Scientist: The target is the citrate lyase acyl carrier protein from Enterobacterales: MTIKKGHAGTLESNDIMIFVEEKSSGFGIQIELSSIVEAQFGNAIRRTLAEEAVKAGFPDIYIKAVDKGALDCTIRARMETAIERAVSAALEER

The starting nanobody, numbered sequentially like the target, is: QVQLQESGGGLVQAGSSLRLACAATGSSLIADFMGWYRQAPGKQRGMVAIISDDGKAHYADSVKGRFTISRDNAKNTVYLQMNSLKPEDTATYYCHALLEVDGGGILRLRSYWGQGTQVTVSS

Backbone model:
């Protein structure tokens, strides 16, 4: 079974770099976040990332993110793209 | 020790309705997300609907306007009202929940699955 991995975003100001890796059934969601606004918004960012994963149908996924102050809409867009790239890469490897 | 138990599946004719229910037992924590996935023979399991603990819901395009997800946080129970059923909705429906396991935030959510309930829609 091909492991689905993807990434999106940059390390520039107001962006978030996100890496994702699909995991086996039962793993759930694990998020490693580094954020310049961790103290105030870390929990909200983690929640947004988890929400996007479940919406995309990936309830078992590892997420690593490096946030440089991204808005909620940017976080959602980058996460959607990272997942789309993970799916596309797995299909190409078949 | 978290267990998910689905109910409400069955055999119905196209155009009929069914209501699925799923209770999460074995934890006092409210699930961060609950939802329904389905798998037809020969296909991968796909998301049908999810709902967060604050009540925000999301649906697969194929079921929008026909299915409604809801939850009762006090009972850790999720419901799926399925209206205007089509033969294409035939599948095993699995309840799913994500619950926090480590405390101290949302660093780790664990995935729990029900054993599935069959929904068969005849033409």
């Amino acid at each position: 079974m091909t492991i689905k991995k993807g990434h999106a975003g940059t390390l520039e100001s107001n962006d978030i770099m996100i890496f994702v890796e699909e995991k086996s059934s039962g793993f759930g969601i694990q998020i490693e976040l580094s954020s310049i606004v961790e103290a105030q918004f870390g929990n909200a960012i983690r929640r947004t990332l988890a929400e996007e994963a479940v919406k995309a149908g990936f309830p078992d996924i590892y997420i690593k993110a490096v946030d440089k102050g991204a808005l909620d809409c940017t976080i959602r867009a980058r996460m959607e793209t990272a997942i789309e790239r993970a799916v596309s890469a797995a299909l190409e490897e078949r | 020790q978290v267990q998910l138990q689905e109910s409400g599946g069955g055999l119905v004719q196209a155009g009929s309705s069914l209501r699925l229910a799923c209770a999460a037992t074995g934890s006092s924590l409210i699930a961060d997300f609950m939802g329904w996935y389905r798998q037809a023979p020969g296909k991968q399991r796909g998301m049908v609907a999810i709902i967060s603990d604050d009540g925000k819901a999301h649906y697969a395009d194929s079921v929008k306007g026909r299915f409604t997800i809801s939850r009762d946080n006090a009972k850790n129970t999720v419901y799926l009202q399925m209206n205007s059923l089509k033969p294409e909705d035939t599948a095993t429906y699995y309840c799913h929940a994500l619950l926090e396991v480590d405390g101290g935030g949302i660093l780790r959510l664990r995935s729990y699955w029900g054993q599935g309930t069959q929904v068969t829609v005849s033409s």

Colleague: Every structure and binding effect here is a computed prediction, not a measurement.

Scientist: Take R108T, L109T and R110H in CDR3. Arg108 hydrogen-bonds to the target's Phe27 backbone and lies against its Gln30, Leu109 pairs backbones with and leans on its Ile29, and Arg110 only brushes the target. What happens?

Colleague: The variant ranks worse than the start, which remains the running best. Thr108 and His110 make no lasting contact, and Thr109 keeps just a hydrogen bond to the target's Ile29 backbone. Lost packing along this strand may be responsible.

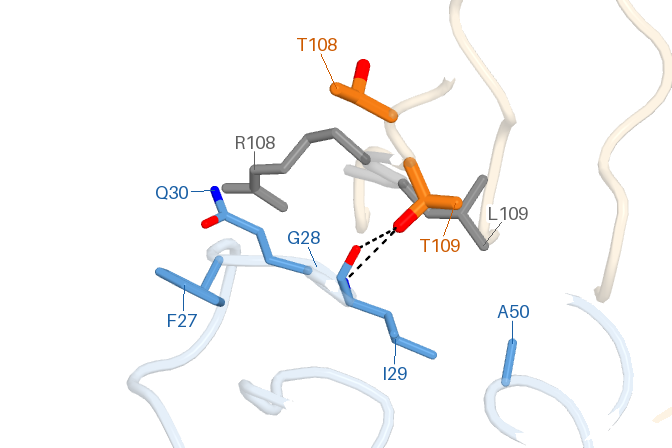
L109T and R108T near target Phe27, Ile29 and Gln30, with old side chains gray, new ones orange and target residues blue. In every panel, a dashed line is a polar contact in that particular model; some don't hold up in repeat predictions, and the text doesn't count them.

Scientist: And L107Y? Leu107 makes a backbone hydrogen bond with the target's Ile31 and rests against its Arg46.

Colleague: It is predicted to improve binding and becomes the running best. Tyr107 keeps both interactions and adds packing against target Ile31. The broad ring probably fills the space between strand and helix more fully.

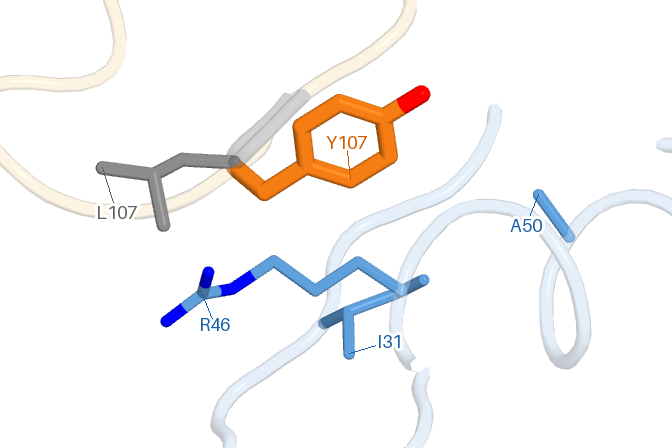
L107Y beside target Ile31, Arg46 and Ala50.

Scientist: What about F33L, D54E and I106P? Phe33 in CDR1 covers the target's helical Arg47, Ala50, Glu51 and Val54. Asp54 in CDR2 grazes that arginine, and Ile106 touches the target's Gln30 and Glu32.

Colleague: Computed binding goes down sharply. Leu33 reaches only target Val54, Glu54 finds no steady partner, and Pro106 scarcely meets target Gln30. Proline might distort the neighboring backbone pairing, though the mutations can't be separated.

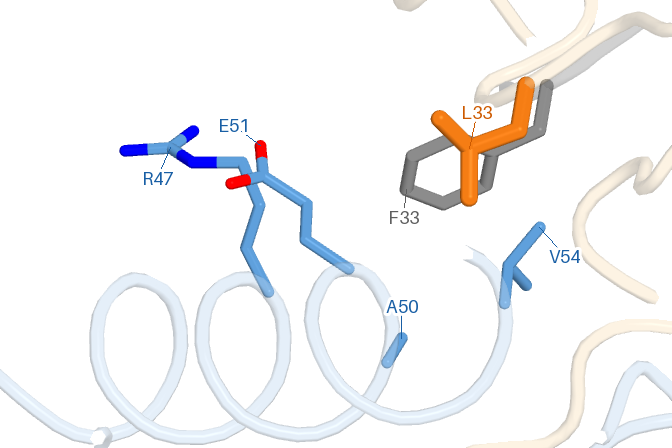
F33L against target Arg47, Ala50, Glu51 and Val54.

Scientist: How do D53Y and L98S fare? Asp53 forms a salt bridge with the target's Arg47, and Leu98 sits against its Gly28 and Ile29.

Colleague: They score far below the running best. Tyr53 lies against the arginine without a charge pair, while Ser98 only skims target Val54. Other contacts shift too, with binder Arg108 leaving target Gln30. Replacing a nonpolar contact with small, polar serine is a plausible cost.

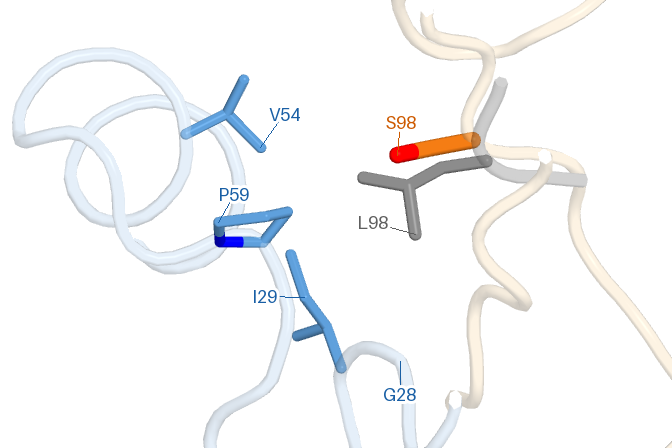
L98S near target Gly28, Ile29, Val54 and Pro59.

Scientist: Consider D32E and D54G. Both binder aspartates are only just in touch with the target's Arg47.

Colleague: The variant ranks about level, so the running best stays. The longer Glu32 reaches that arginine for a salt bridge, and Gly54 has no stable contact. Perhaps competition with water leaves the new charge pair worth little.

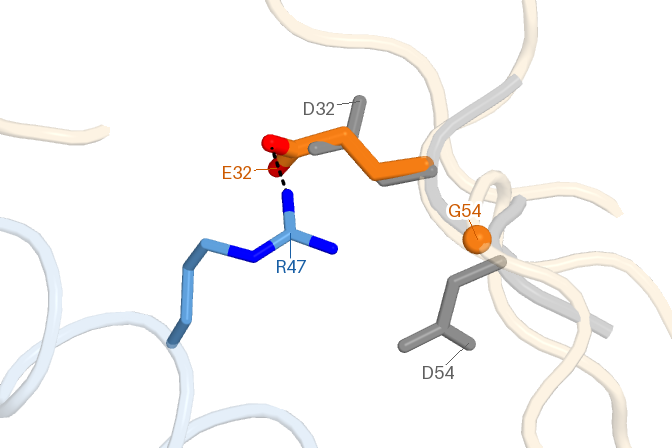
D32E and D54G around target Arg47.

Scientist: What does F33Y do alone, given that Phe33 spans the target helix from Arg47 to Val54?

Colleague: Computed binding is essentially unchanged, and Phe33 stays. Tyr33 retains packing only with target Val54, which suggests the other contacts are dispensable or that something unseen compensates.

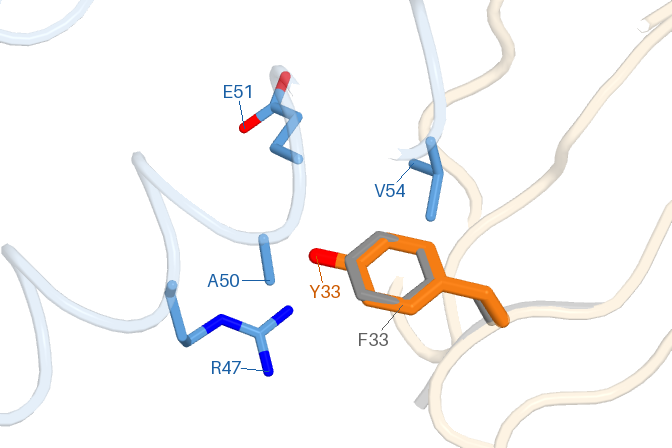
F33Y facing target Arg47, Ala50, Glu51 and Val54.

Scientist: Now F33H, I106T and Y107M. Phe33 covers that helix, Ile106 meets the target's Gln30 and Glu32, and Tyr107 meets its Ile31 and Arg46.

Colleague: These are predicted to impair binding greatly. His33 touches target Glu51 and Val54, Thr106 only brushes target Ile31, and Met107 keeps tyrosine's partners. Smaller, more polar residues at 33 and 106 could matter, as could losing the ring at 107.

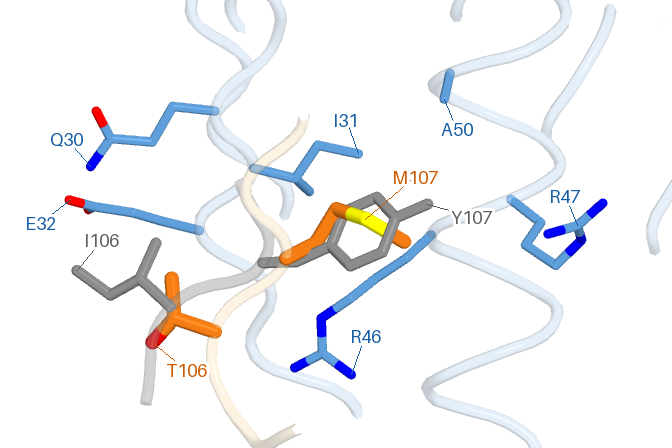
Y107M and I106T near target Gln30, Ile31, Glu32 and Arg46.

Scientist: Suppose F33Y comes with Y107R and L109I. Phe33 lies on the helix, while Tyr107 and Leu109 pair with and press against the target's Ile31 and Ile29, respectively.

Colleague: That ranks far worse. Tyr33 touches target Glu51 and Val54, but Arg107 loses its backbone bond and Ile109 keeps only its backbone bond. Binder Ile106 and Arg108 also leave target Gln30. Since F33Y alone is neutral, the CDR3 mutations are the likelier cause.

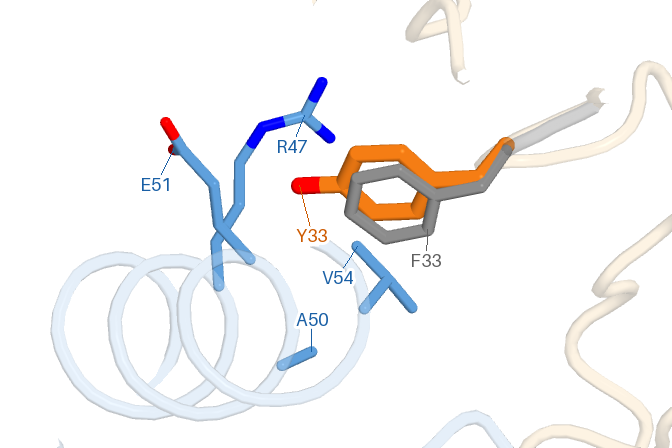
F33Y alongside target Arg47, Ala50, Glu51 and Val54.

Scientist: How about H96Y and R108G? His96 rests on the target's Pro59, and Arg108 engages its Phe27 backbone and Gln30.

Colleague: They are predicted to diminish binding substantially. Tyr96 adds contact with target Val54, but Gly108 hardly touches anything, and binder Ile106, Leu109 and Ser111 all lose packing. Flexible glycine may loosen the whole paired strand.

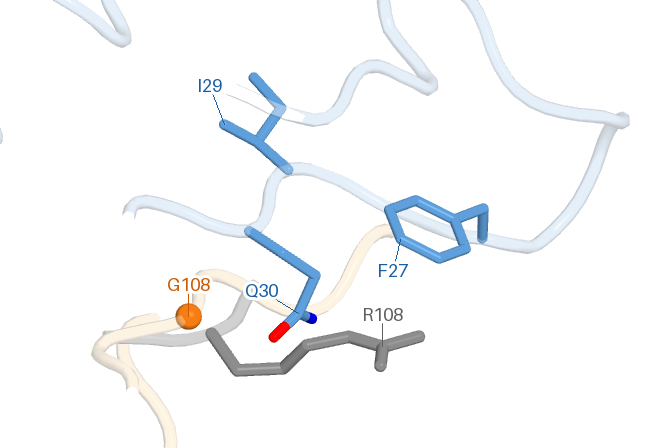
R108G near target Phe27, Ile29 and Gln30.

Scientist: And R108V with S111P? Arg108 has those same partners, while Ser111 touches the target's Gly26 and hydrogen-bonds to its Asp60.

Colleague: The pair scores above the running best and replaces it. Val108 keeps the contact with target Gln30, although binder Ile106 loses it, and Pro111 lies along the target's Gly26, Phe27 and Gly28. Both old hydrogen bonds disappear. Valine's preference for strands and proline's rigid fit may outweigh them, but neither mutation is isolated.

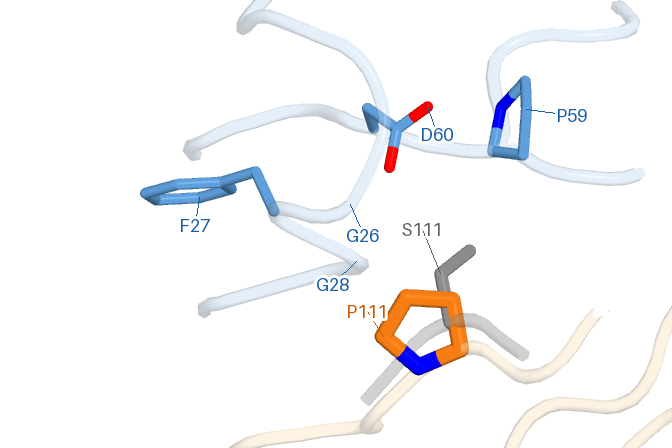
S111P by target Gly26, Phe27, Gly28 and Asp60.

Scientist: What of L29D in CDR1 and A57P in CDR2? Neither original residue has a persistent target contact.

Colleague: The variant scores about the same and isn't carried forward. The replacements make no steady contact either, which probably explains it.

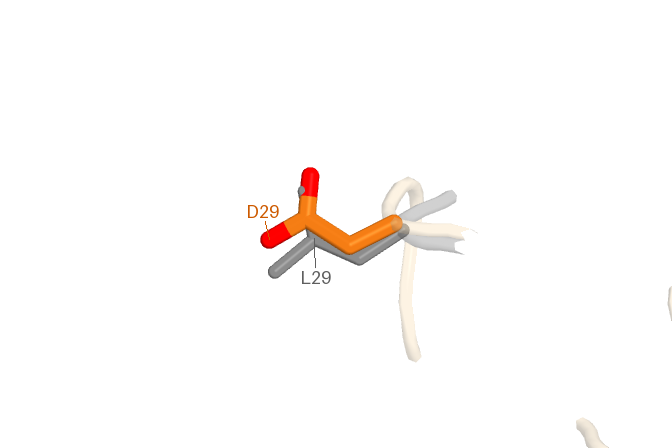
L29D, with no target residue close enough to draw.

Scientist: Take F33Y with D53N. Phe33 covers the helix, and Asp53 pairs its charge with the target's Arg47.

Colleague: Computed binding holds roughly steady, and the running best stands. Tyr33 again keeps only target Val54, and Asn53 has no lasting partner. Binder Asp54 also loses the salt bridge it makes with that arginine in the running best. These charge pairs seem to contribute little, which points toward L98S or tyrosine's bulk in the earlier D53Y variant.

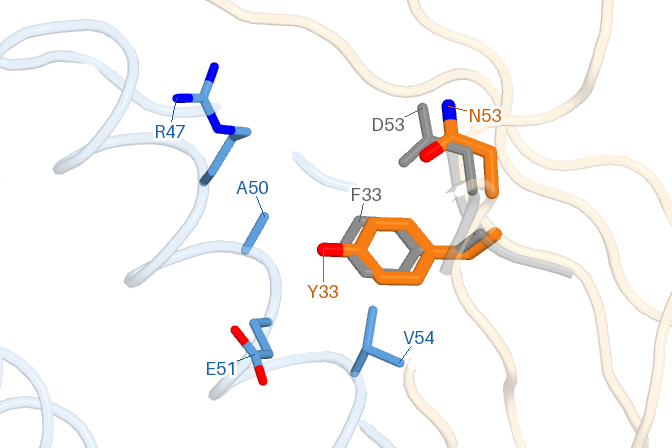
F33Y and D53N near target Arg47, Ala50, Glu51 and Val54.

Scientist: What happens with Y107H and P111V? Tyr107 sits against the target's Ile31 and Arg46, and Pro111 against its loop from Gly26 to Gly28.

Colleague: The variant ranks much worse. No reliable binding arrangement is predicted, so contacts can't explain it. Changing both ends of the paired segment might unsettle it.

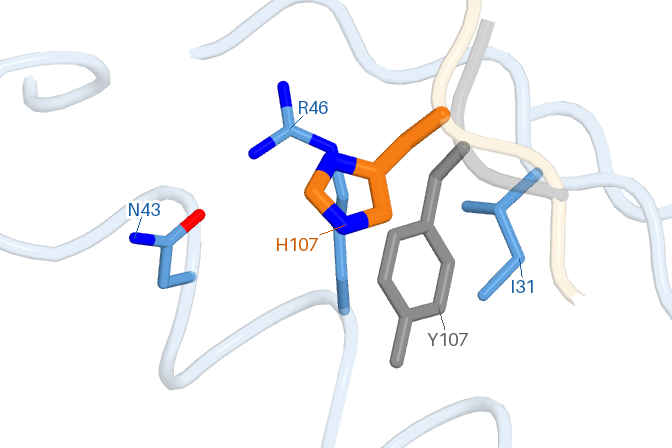
Y107H near target Ile31, Asn43 and Arg46.

Scientist: And V108M with P111H? Val108 touches the target's Gln30, and Pro111 lines that same loop.

Colleague: Computed binding drops steeply. Met108 keeps its partner, and His111 touches target Gly26 and Pro59, hydrogen-bonding to the Pro59 backbone and Asp60. However, binder Phe33, Tyr37 and Leu98 each lose packing. The larger side chains may shift the binder at a cost the new bonds can't repay.

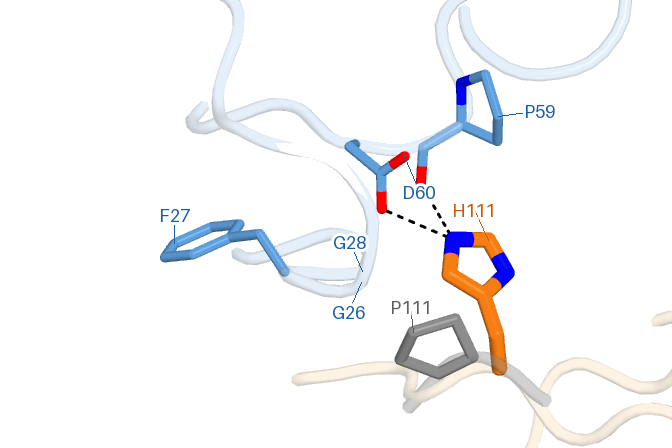
P111H among target Gly26, Phe27, Gly28, Pro59 and Asp60.

Scientist: Consider S52N and Y107R. Ser52 in CDR2 grazes the target's Arg47, and Tyr107 fits against its Ile31 and Arg46.

Colleague: They are predicted to impair binding severely. Asn52 gains a hydrogen bond to target Glu51, Arg107 keeps tyrosine's contacts, and binder Phe33 leaves target Arg47. Both Arg107 variants fare badly, possibly because a positive charge is unwelcome beside the target's Arg46.

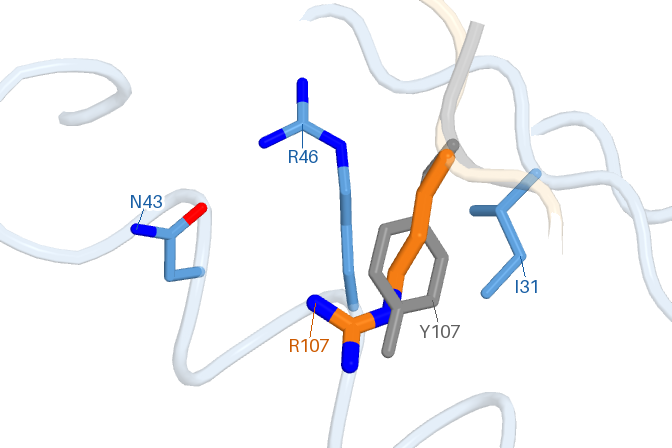
Y107R beside target Ile31, Asn43 and Arg46.

Scientist: How about F33N, L109Y and P111I? The original residues contact the target's helix, Ile29 and glycine-rich loop, respectively.

Colleague: The variant scores far below the running best, and its placement on the target is too uncertain to read contacts. Lost ring packing at 33 or crowding at 109 and 111 are only guesses.

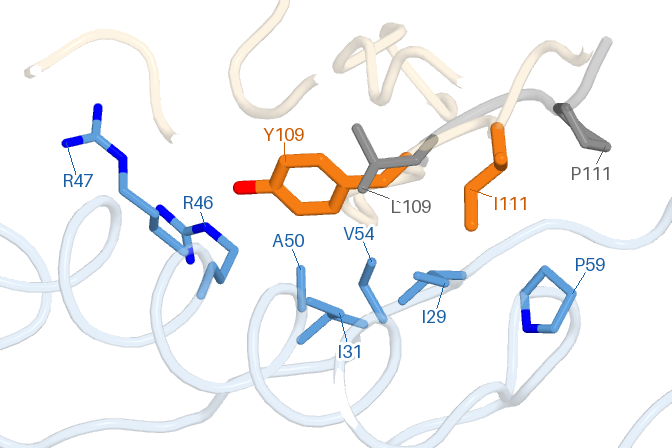
L109Y and P111I near target Ile29, Ala50, Val54 and Pro59.

Scientist: What about D32L, I50V and Y107F? Asp32 skims the target's Arg47, Ile50 in CDR2 touches its Val54, and Tyr107 meets its Ile31 and Arg46.

Colleague: Together they are predicted to boost binding, giving a new running best. Each keeps its predecessor's contacts, while binder Phe33 leaves target Arg47 and Trp113 leaves target Pro59. The contacts don't explain the gain, though shedding a charge and a hydroxyl might make the surface easier to bury.

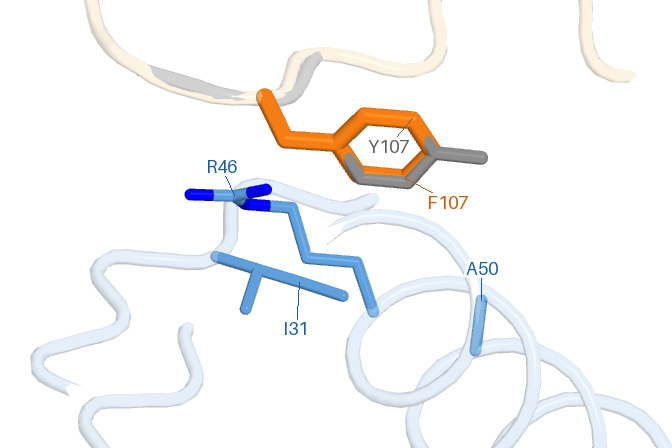
Y107F against target Ile31, Arg46 and Ala50.

Scientist: And D54F with L109M? Asp54 has a salt bridge to the target's Arg47, and Leu109 pairs with and leans on its Ile29.

Colleague: The variant ranks worse and is set aside. Phe54 trades the salt bridge for packing, Met109 keeps leucine's contacts and reaches target Ala50, and binder Met47 leaves target Lys55. Earlier losses of that bridge are tolerated, so the added ring or methionine's flexibility may be the cost.

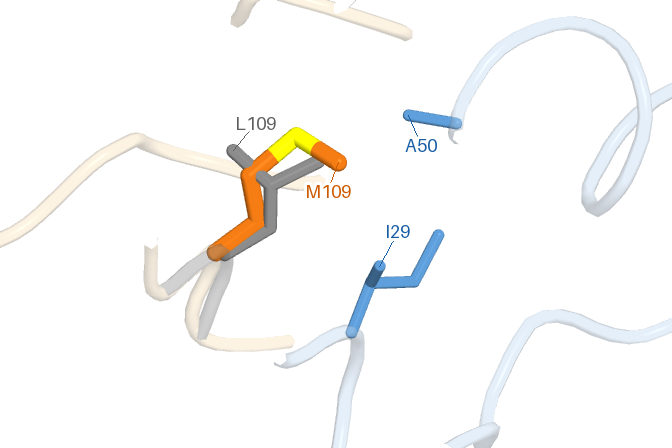
L109M beside target Ile29 and Ala50.

Scientist: Which design is best overall?

Colleague: The one carrying D32L, I50V, L107F, R108V and S111P. It ranks far better than the start, with a confidently predicted interface: QVQLQESGGGLVQAGSSLRLACAATGSSLIALFMGWYRQAPGKQRGMVAVISDDGKAHYADSVKGRFTISRDNAKNTVYLQMNSLKPEDTATYYCHALLEVDGGGIFVLRPYWGQGTQVTVSS

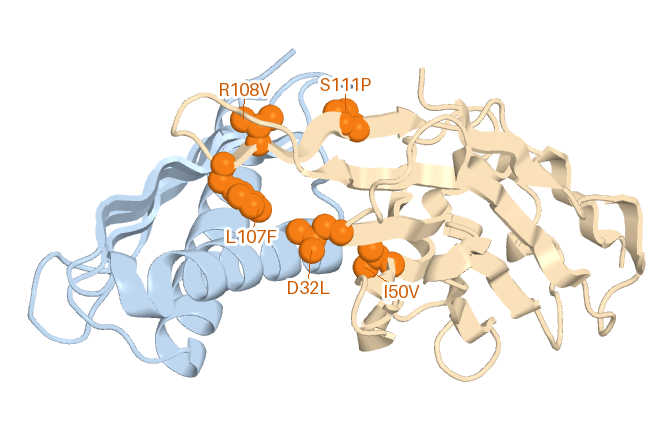
The final complex, with the target pale blue, the binder pale orange and side chains that differ from the start as orange spheres.

Scientist: So what does this target want from a binder?

Colleague: The predictions favor a CDR3 strand whose positions 107 and 109 pair backbones with the target's Ile31 and Ile29. They favor phenylalanine or tyrosine at 107, against target Ile31 and Arg46, and leucine at 109. Valine at 108 and proline at 111 work as a pair, meeting target Gln30 and the glycine-rich loop.

Around that strand, the favored designs keep nonpolar Leu98 and Ile106, with an aromatic ring at 33 and a small hydrophobic residue at 50 against the target's Val54. Binder Asp53 and Asp54 pair with target Arg47 but appear dispensable, while the salt bridge from binder Lys56 to target Glu51 is untested.

The predictions discourage arginine at 107, glycine at 108, proline at 106, serine at 98 and bulkier residues at 111, although all that evidence comes from combined mutations. Overall, they favor snug packing around the paired strand over extra hydrogen bonds or salt bridges.